A leucine on a short helix of the chaperone modulator CbpM sits in the middle of the site considered here. The binder is an antibody Fv, with heavy-chain residues prefixed H: and light-chain residues L:, while target residues carry no prefix. Numbering runs sequentially along each chain.

Target: MNESIDEPHAYRAEAHYEVTIEHVCLACGTDEQTIEVLVHEGVLDVAGHRPQDWRFDAAALARARRAVRLMRELHVNAAGVALALDLMDE

Starting design: VH: EVQLVESGGGLVQPGGSLRLSCAASGFTIGDSWMHWVRQAPGKGLEWVASIYALAGIISYADSVKGRFTISADTSKNTAYLQMNSLRAEDTAVYYCARALEDDDDDSDVLGILFMAYWGQGTLVTVSS VL: DIQMTQSPSSLSASVGDRVTITCRASQSISSFLAWYQQKPGKAPKLLIYSATSLQSGVPSRFSGSRSGTDFTLTISSLQPEDFATYYCQQAGSLPYTFGQGTKVEIK

Folding the sequences together gives this model.
Amino acid sequence: MNESIDEPHAYRAEAHYEVTIEHVCLACGTDEQTIEVLVHEGVLDVAGHRPQDWRFDAAALARARRAVRLMRELHVNAAGVALALDLMDE
Amino acid sequence: EVQLVESGGGLVQPGGSLRLSCAASGFTIGDSWMHWVRQAPGKGLEWVASIYALAGIISYADSVKGRFTISADTSKNTAYLQMNSLRAEDTAVYYCARALEDDDDDSDVLGILFMAYWGQGTLVTVSS
Amino acid sequence: DIQMTQSPSSLSASVGDRVTITCRASQSISSFLAWYQQKPGKAPKLLIYSATSLQSGVPSRFSGSRSGTDFTLTISSLQPEDFATYYCQQAGSLPYTFGQGTKVEIK
């Protein structure tokens, strides 16, 4: 079943979060450098070429918050948090 | 369960100073956005300043920048607003507020940008 | 700064009426908008966050919607306790800004 609804051509046109890196920093309580590292480490999927042009959806924002909190609580770097989040996703 | 109690308001002359306190209970400050919002008598709401103390991130409205300082003391679970060089237009009820709780996994995580918990307010009057 | 233009400034309605209040943002704020209720002498109370999400404990007669930069708060069946002033607030960009308020009077 599944078939969750992942209608590729209809729903994609209506993605509605225009979350910028500024909002991610505000929501996560962190700075742009940290978010940039998380994107470079593959923790966050983003659209756009430069950090000022990046757009995040709600899933990316939630993942960013989780990553930042884990980095602080576990004292791990971005690579470590990327692994930790992958393990938790299963 | 979350409570915020402001104190420190009062009557002060122009050019004077006051320090407002916002004592928090039911959560630990530092890992939450804390805000000061003011309301002049009979007027609307105006955002003043915000702090995320754990990360050391602070923002101010232009109208208070350079005169007001927001801070937090996590050992006392209290946020502060130091107000210097007060002007008549600073007369208002000052509210402290806390961002929406962030534990909803698949709800709107952007709710943390908004002010869910408010104190009762403390009146600051700047008058000769 | 993002200006929030709220309308109407005031309105009168009867118990049971459907009431709508609008805010328009001067530029895109995505869904980063909240609605607050404030009764005289009290702090604001969060009703709706992220444009459409109902805060815990808020009656279901309150709802929010968005169309572009236009945002609407609807009270489906006005109750006597809904006499208050309502404010929108954007968090699309700092500084956070509020609409000027809409006073709802119940006859």

That leucine is Leu26. Nearby lie a loop holding Glu18, a turn at Gly29, and a second helix bearing Leu61, Arg65, Arg69 and Arg72. All structures and binding effects here are model predictions, and experiments might show otherwise.

## Step 1: H:Val109 and L:Ser30

The replacements are H:valine 109 to alanine and L:serine 30 to glycine. The valine rests against Leu61, Ala62 and Arg65, while the serine grazes His16, Tyr17 and Glu18. With both in place, predicted affinity holds about steady, and the starting design remains the running best.

The alanine keeps only Leu61, the glycine brushes Glu18, and H:Leu54 picks up Arg72. The valine's extra reach may be dispensable, or the new contact may compensate.

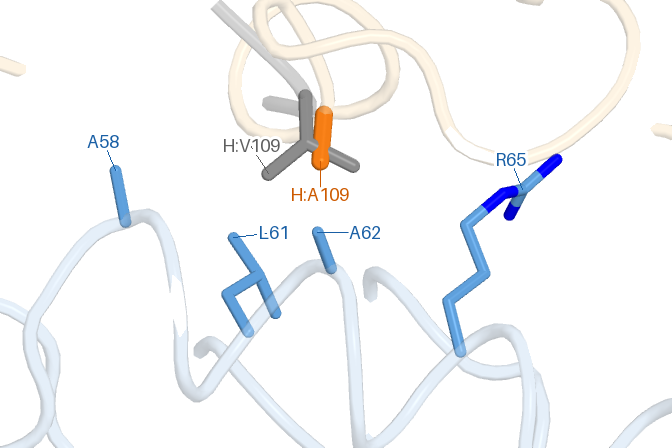
H:valine 109 to alanine beside Leu61, Ala62 and Arg65, with the old side chain gray, the new one orange and target residues blue. In every panel, a dashed line is a polar contact in that particular model; the description keeps to bonds found in a majority of the models.

## Step 2: H:Trp33 and L:Ser30

Next come H:tryptophan 33 to tyrosine and L:serine 30 to phenylalanine. The tryptophan covers Leu26 and hydrogen-bonds to its backbone; the serine only skims the Glu18 loop. Under these replacements the modelled interface becomes stronger, and both are carried forward.

Tyrosine preserves both interactions, and phenylalanine lies against Glu18, Thr20 and His23. H:Asp31 and H:Tyr52 gain hydrogen bonds to Arg65, although L:Ala91 loses its bond to His23. The added aromatic surface plausibly helps, but the two effects cannot be separated.

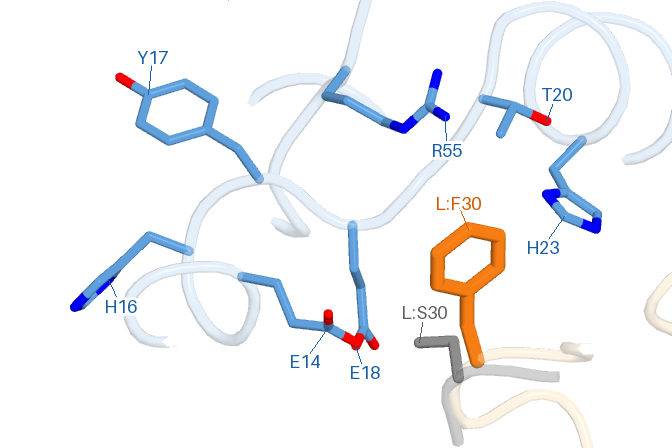
L:serine 30 to phenylalanine near Glu18, Thr20 and His23.

## Step 3: H:Ala55 and H:Leu110

Here we evaluate H:alanine 55 to leucine, at a contact with Gly29, and H:leucine 110 to isoleucine, at a contact with Leu61. This binder is predicted to bind far more weakly than the running best and is set aside.

The model cannot place it reliably. Glycine lets a partner approach the backbone closely, so leucine may be too large there, though isoleucine's different branching could also matter.

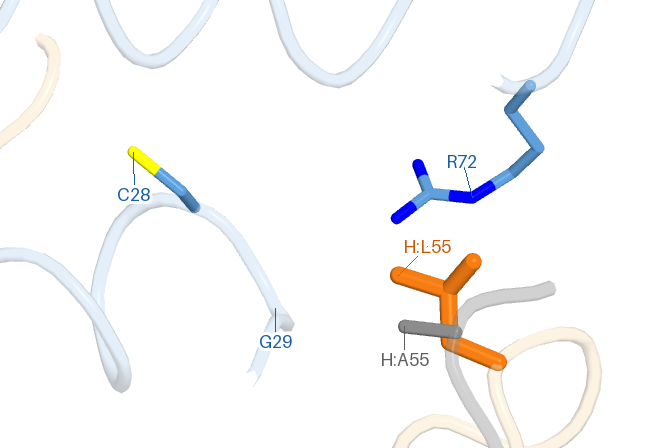
H:alanine 55 to leucine near Cys28, Gly29 and Arg72.

## Step 4: H:Asp31 and L:Ser93

Consider H:aspartate 31 to leucine with L:serine 93 to phenylalanine. The aspartate forms salt bridges with Arg69 and Arg72 and a backbone hydrogen bond to Arg65, though it also lies near the like-charged Glu73. The serine has no lasting contact. Modelled with the target, the variant seems a weaker binder and is dropped.

Its placement is uncertain. Leucine cannot pair with arginine's charge, which suggests a cause without clearing the phenylalanine.

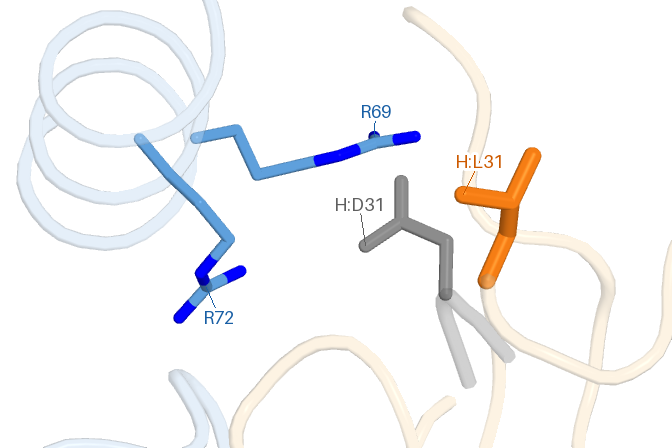
H:aspartate 31 to leucine, overlaid on the earlier pose beside Arg69 and Arg72.

## Step 5: H:Tyr33 and H:Leu113

This step pairs H:tyrosine 33 to arginine with H:leucine 113 to valine. Both original residues touch Leu26, the tyrosine also bonding to its backbone and the leucine reaching Ala27. Predicted affinity worsens sharply, so neither replacement stays.

No dependable pose emerges. A charge beside Leu26 and a shorter side chain at Ala27 could each spoil this nonpolar patch.

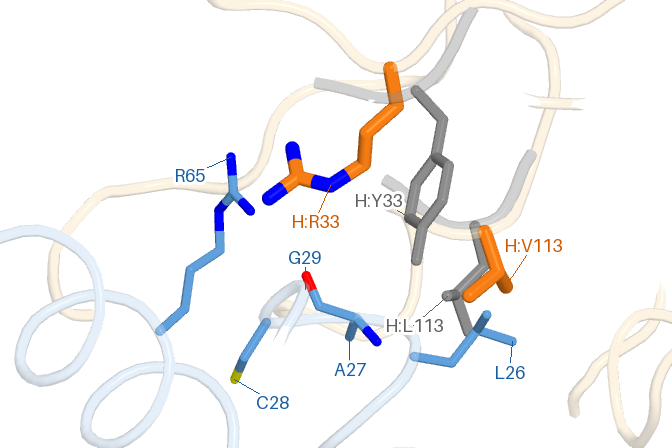
H:tyrosine 33 to arginine and H:leucine 113 to valine, overlaid on the earlier pose near Leu26 and Ala27.

## Step 6: H:Ala55 and H:Ile57

Now H:alanine 55 to leucine accompanies H:isoleucine 57 to leucine, at two positions that contact Gly29. According to the prediction, the variant binds far worse than the running best, which stands.

Again the model finds no convincing arrangement. Steps 3 and 6 share leucine at H:55, strengthening the suspicion of crowding, although it is never tested alone.

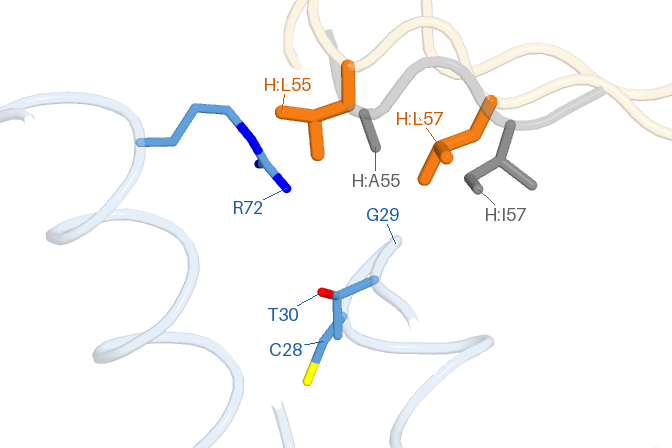
H:isoleucine 57 to leucine and H:alanine 55 to leucine, overlaid on the earlier pose near Gly29 and Thr30.

## Step 7: H:Tyr52 and H:Ile112

Take H:tyrosine 52 to phenylalanine and H:isoleucine 112 to leucine. The tyrosine touches Gly29 and hydrogen-bonds to Arg65; the isoleucine lies against Ala27 and Arg65. When the binder carries both, its predicted affinity rises, making it the running best.

Phenylalanine gives up the hydrogen bond but contacts Cys28 as well as Gly29. Leucine retains only Arg65, and H:Asp102 loses a salt bridge to Arg69. A ring without the hydroxyl may settle more closely against the turn.

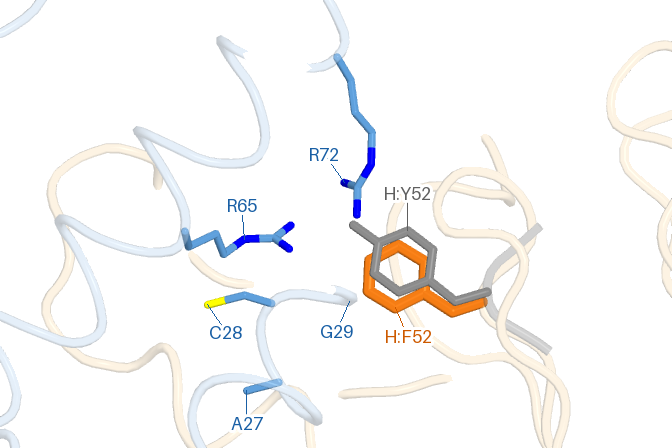
H:tyrosine 52 to phenylalanine near Cys28, Gly29 and Arg65.

## Step 8: H:Phe52 and L:Ser93

H:phenylalanine 52 to tyrosine restores the hydroxyl on the ring facing Cys28 and Gly29. It comes with L:serine 93 to valine, at a position without steady contact. The modelled interface becomes weaker, and the pair is discarded.

Tyrosine loses Cys28, and valine finds no partner. H:Asp102 regains its bridge to Arg69 but stops packing against Arg65, which also loses its bond to H:Asp31. Together with step 7, this points toward phenylalanine, though valine may contribute to the decline.

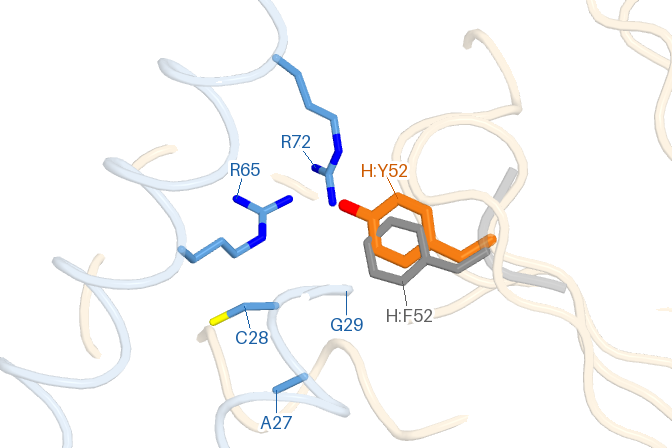
H:phenylalanine 52 to tyrosine near Cys28, Gly29 and Arg65.

## Step 9: H:Ala99 and H:Asp108

We evaluate H:alanine 99 to glycine and H:aspartate 108 to phenylalanine, both in the third heavy-chain loop and neither in regular contact with the target. Computed binding is weaker than for the running best, which is retained.

Phenylalanine reaches Ala58 and the binder shifts, bringing H:Phe52 and H:Ile57 onto Leu26. However, H:Asp31 loses its hydrogen bond to Arg65 and its bridge to Arg69, and H:Tyr33 its bond to Leu26. The new packing apparently fails to repay those losses.

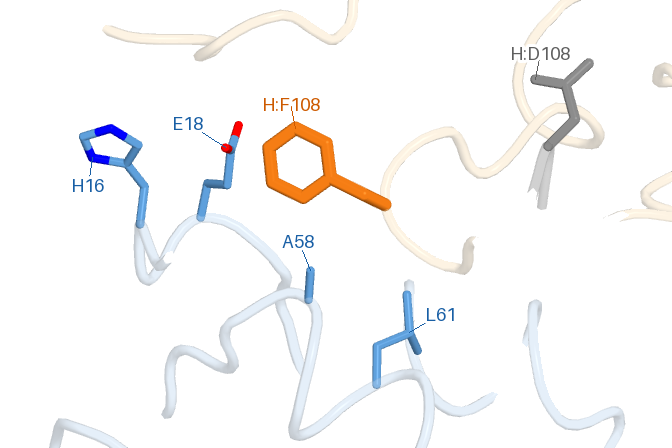
H:aspartate 108 to phenylalanine near Ala58 and Leu61, with the old binder overlaid on the new pose.

## Step 10: H:Asp102 and H:Val109

The replacements are H:aspartate 102 to leucine and H:valine 109 to leucine. The aspartate forms a salt bridge with Arg65, and the valine touches Leu61, Ala62 and Arg65. In the modelled complex the variant appears a weaker binder, so it goes no further.

H:Leu109 keeps the same partners, while H:Leu102 bonds to Arg65 through its backbone. H:Asp104 takes up a bridge to that arginine, but H:Asp31 loses its bond there and H:Phe52 leaves Cys28. Disturbance around Arg65 is a plausible cost.

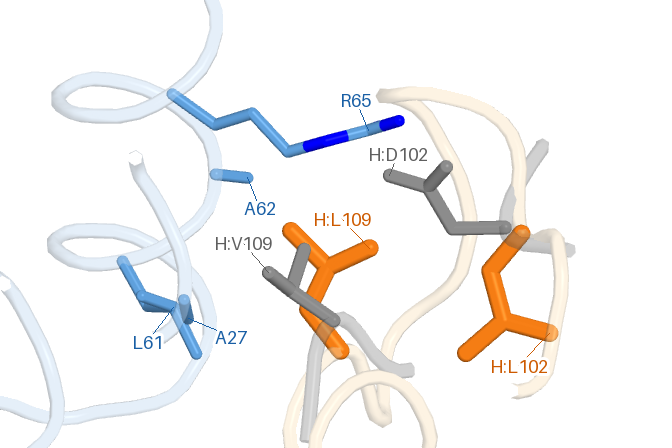
H:valine 109 to leucine and H:aspartate 102 to leucine near Leu61, Ala62 and Arg65.

## Step 11: Both chains around Val19 and Leu26

This step combines H:tyrosine 33 to leucine, H:leucine 110 to arginine, L:phenylalanine 32 to leucine and L:leucine 94 to isoleucine. H:Tyr33 covers and bonds to Leu26, H:Leu110 touches Val19 and Leu61, L:Phe32 touches Val19 and His23, and L:Leu94 has no stable partner. Predicted affinity improves, and all four enter the running best.

The binder repositions. H:Arg110 forms a salt bridge with Glu18 and touches Ala58, L:Leu32 meets Glu18, and L:Ile94 lies along Glu22, His23 and Leu26. H:Leu33 stays on Leu26 without the hydrogen bond, joined by H:Ser50 and H:Ile57, while H:Asp102 releases Arg65. Charge pairing and fuller enclosure of Leu26 may both help, but no single replacement can take the credit.

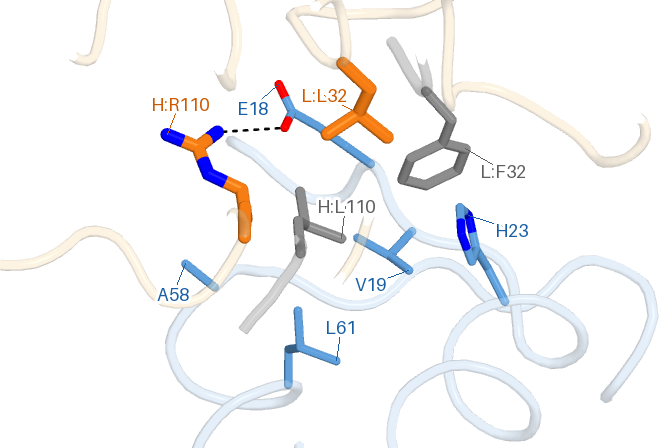
H:leucine 110 to arginine and L:phenylalanine 32 to leucine near Glu18, Val19, His23 and Ala58.

## Step 12: H:Asp108 and L:Ser93

H:aspartate 108 to phenylalanine is now combined with L:serine 93 to valine. Neither original residue holds on to the target. The prediction has this variant binding far worse than the running best, and it is not kept.

Phenylalanine finds no steady contact, valine just grazes His23, and H:Leu113 loses Leu61. These small changes do not explain so large a fall.

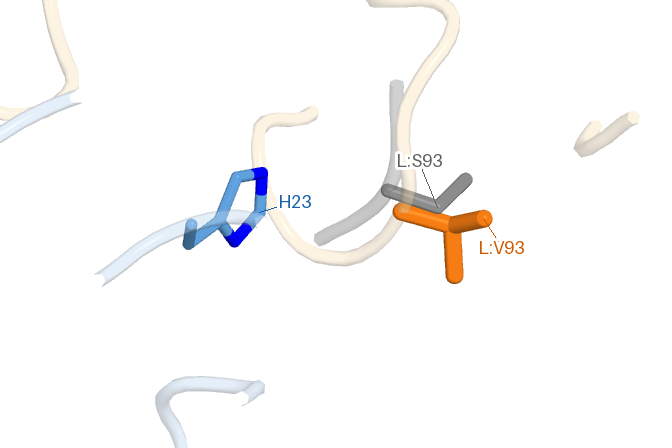
L:serine 93 to valine beside His23.

## Step 13: L:Ser31 and L:Ala91

Consider L:serine 31 to asparagine and L:alanine 91 to asparagine. The serine hydrogen-bonds to Glu18 through side chain and backbone, and the alanine's backbone bonds to His23. With both replacements, expected affinity falls, leaving the running best unchanged.

L:Asn91 preserves its backbone bond, but L:Asn31 only brushes Glu18. H:Leu113 trades Val19 and Leu61 for Ala27, and L:Ile94 loses His23. Asparagine, though polar, probably cannot reproduce the short serine's geometry.

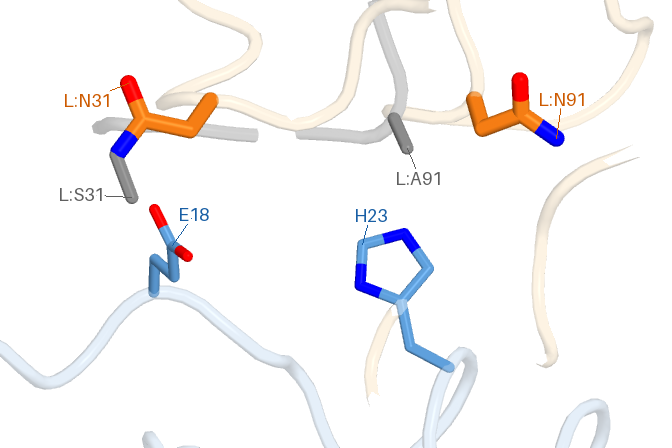
L:serine 31 to asparagine and L:alanine 91 to asparagine near Glu18 and His23.

## Step 14: H:Ser59 and H:Leu113

Next are H:serine 59 to glycine and H:leucine 113 to methionine. The serine touches Leu26, while the leucine sits among Val19, His23 and Leu61. The computed interface becomes much weaker, and both are rejected.

Glycine scarcely reaches Leu26, and methionine keeps Val19 and His23 but misses Leu61. Looser packing and added flexibility may be responsible; as with valine in step 5, another nonpolar side chain need not match leucine's shape.

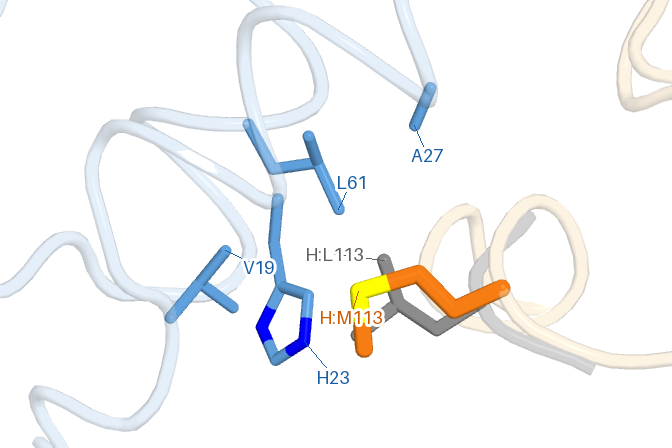
H:leucine 113 to methionine among Val19, His23, Ala27 and Leu61.

## Step 15: Both chains around Glu18 and Leu26

We evaluate H:leucine 33 to aspartate, H:isoleucine 57 to methionine, H:leucine 113 to tyrosine and L:phenylalanine 30 to arginine. H:Leu33 touches Leu26; H:Ile57 spans Leu26, Gly29 and Thr30; H:Leu113 meets Val19, His23 and Leu61; and L:Phe30 lies against Glu18 and Arg55. Predicted binding is far weaker, so the running best stays.

The pose is too uncertain to read. Charge at H:33 again accompanies a steep decline, but so does replacing H:Leu113, and arginine at L:30 could repel Arg55.

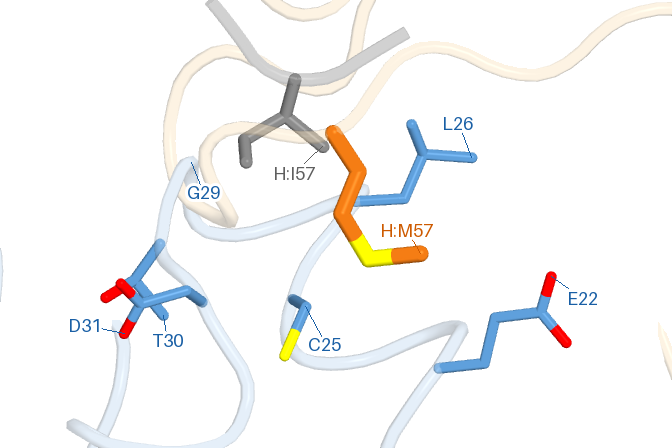
H:isoleucine 57 to methionine, overlaid on the earlier pose near Leu26, Gly29 and Thr30.

## Step 16: H:Ser107 and L:Pro95

H:serine 107 to tyrosine and L:proline 95 to threonine alter positions with no persistent target contact. The modelled variant seems a stronger binder and becomes the running best.

Neither new residue settles on the target, while H:Ser50 and H:Ser59 lose Leu26 and H:Leu113 loses Val19. The contacts do not explain the gain; an effect on loop shape is only a conjecture.

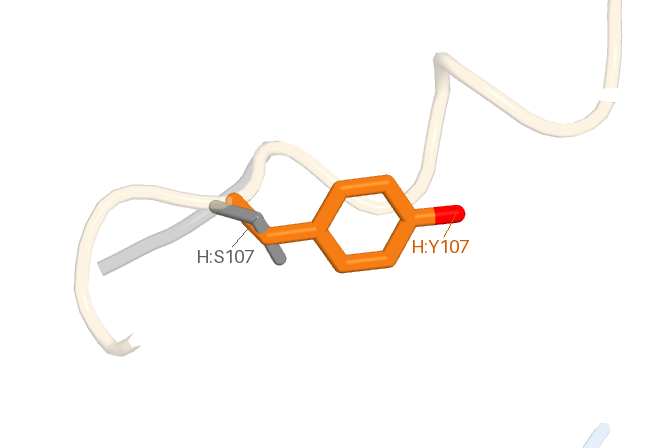
H:serine 107 to tyrosine, with no target residue close enough to be drawn.

## What the target asks of a binder

The best design overall combines steps 2, 7, 11 and 16, and is predicted to bind far better than the start.

Final design: VH: EVQLVESGGGLVQPGGSLRLSCAASGFTIGDSLMHWVRQAPGKGLEWVASIFALAGIISYADSVKGRFTISADTSKNTAYLQMNSLRAEDTAVYYCARALEDDDDDYDVRGLLFMAYWGQGTLVTVSS VL: DIQMTQSPSSLSASVGDRVTITCRASQSIFSLLAWYQQKPGKAPKLLIYSATSLQSGVPSRFSGSRSGTDFTLTISSLQPEDFATYYCQQAGSITYTFGQGTKVEIK

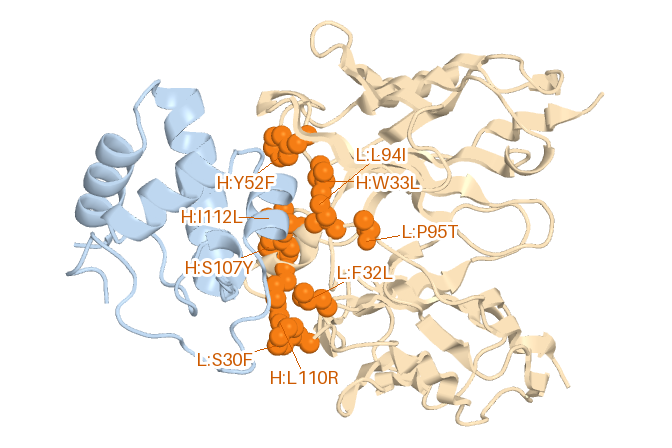
The whole final complex, with the target pale blue, the binder pale orange and side chains that differ from the start as orange spheres.

The predictions favor a nonpolar center, with H:Leu33, H:Ile57 and L:Ile94 surrounding Leu26. They favor phenylalanine at H:52 and small alanine at H:55 against the Gly29 turn, and leucines at H:112 and H:113 against Ala27 and His23 respectively. H:Val109 covers Leu61, though alanine appears tolerable there.

At the edges, they favor complementary charge. H:Asp31 and H:Glu101 face the arginine-rich helix, while H:Arg110 pairs with Glu18, which L:Ser31 hydrogen-bonds and L:Phe30 and L:Leu32 cover.

They disfavor charge at H:33, bulk at H:55, removing the acids facing the arginines, and the tested substitutes for H:Leu113, L:Ser31, H:Asp108 and L:Ser93. Since replacements always come in combination, each of these preferences remains an inference.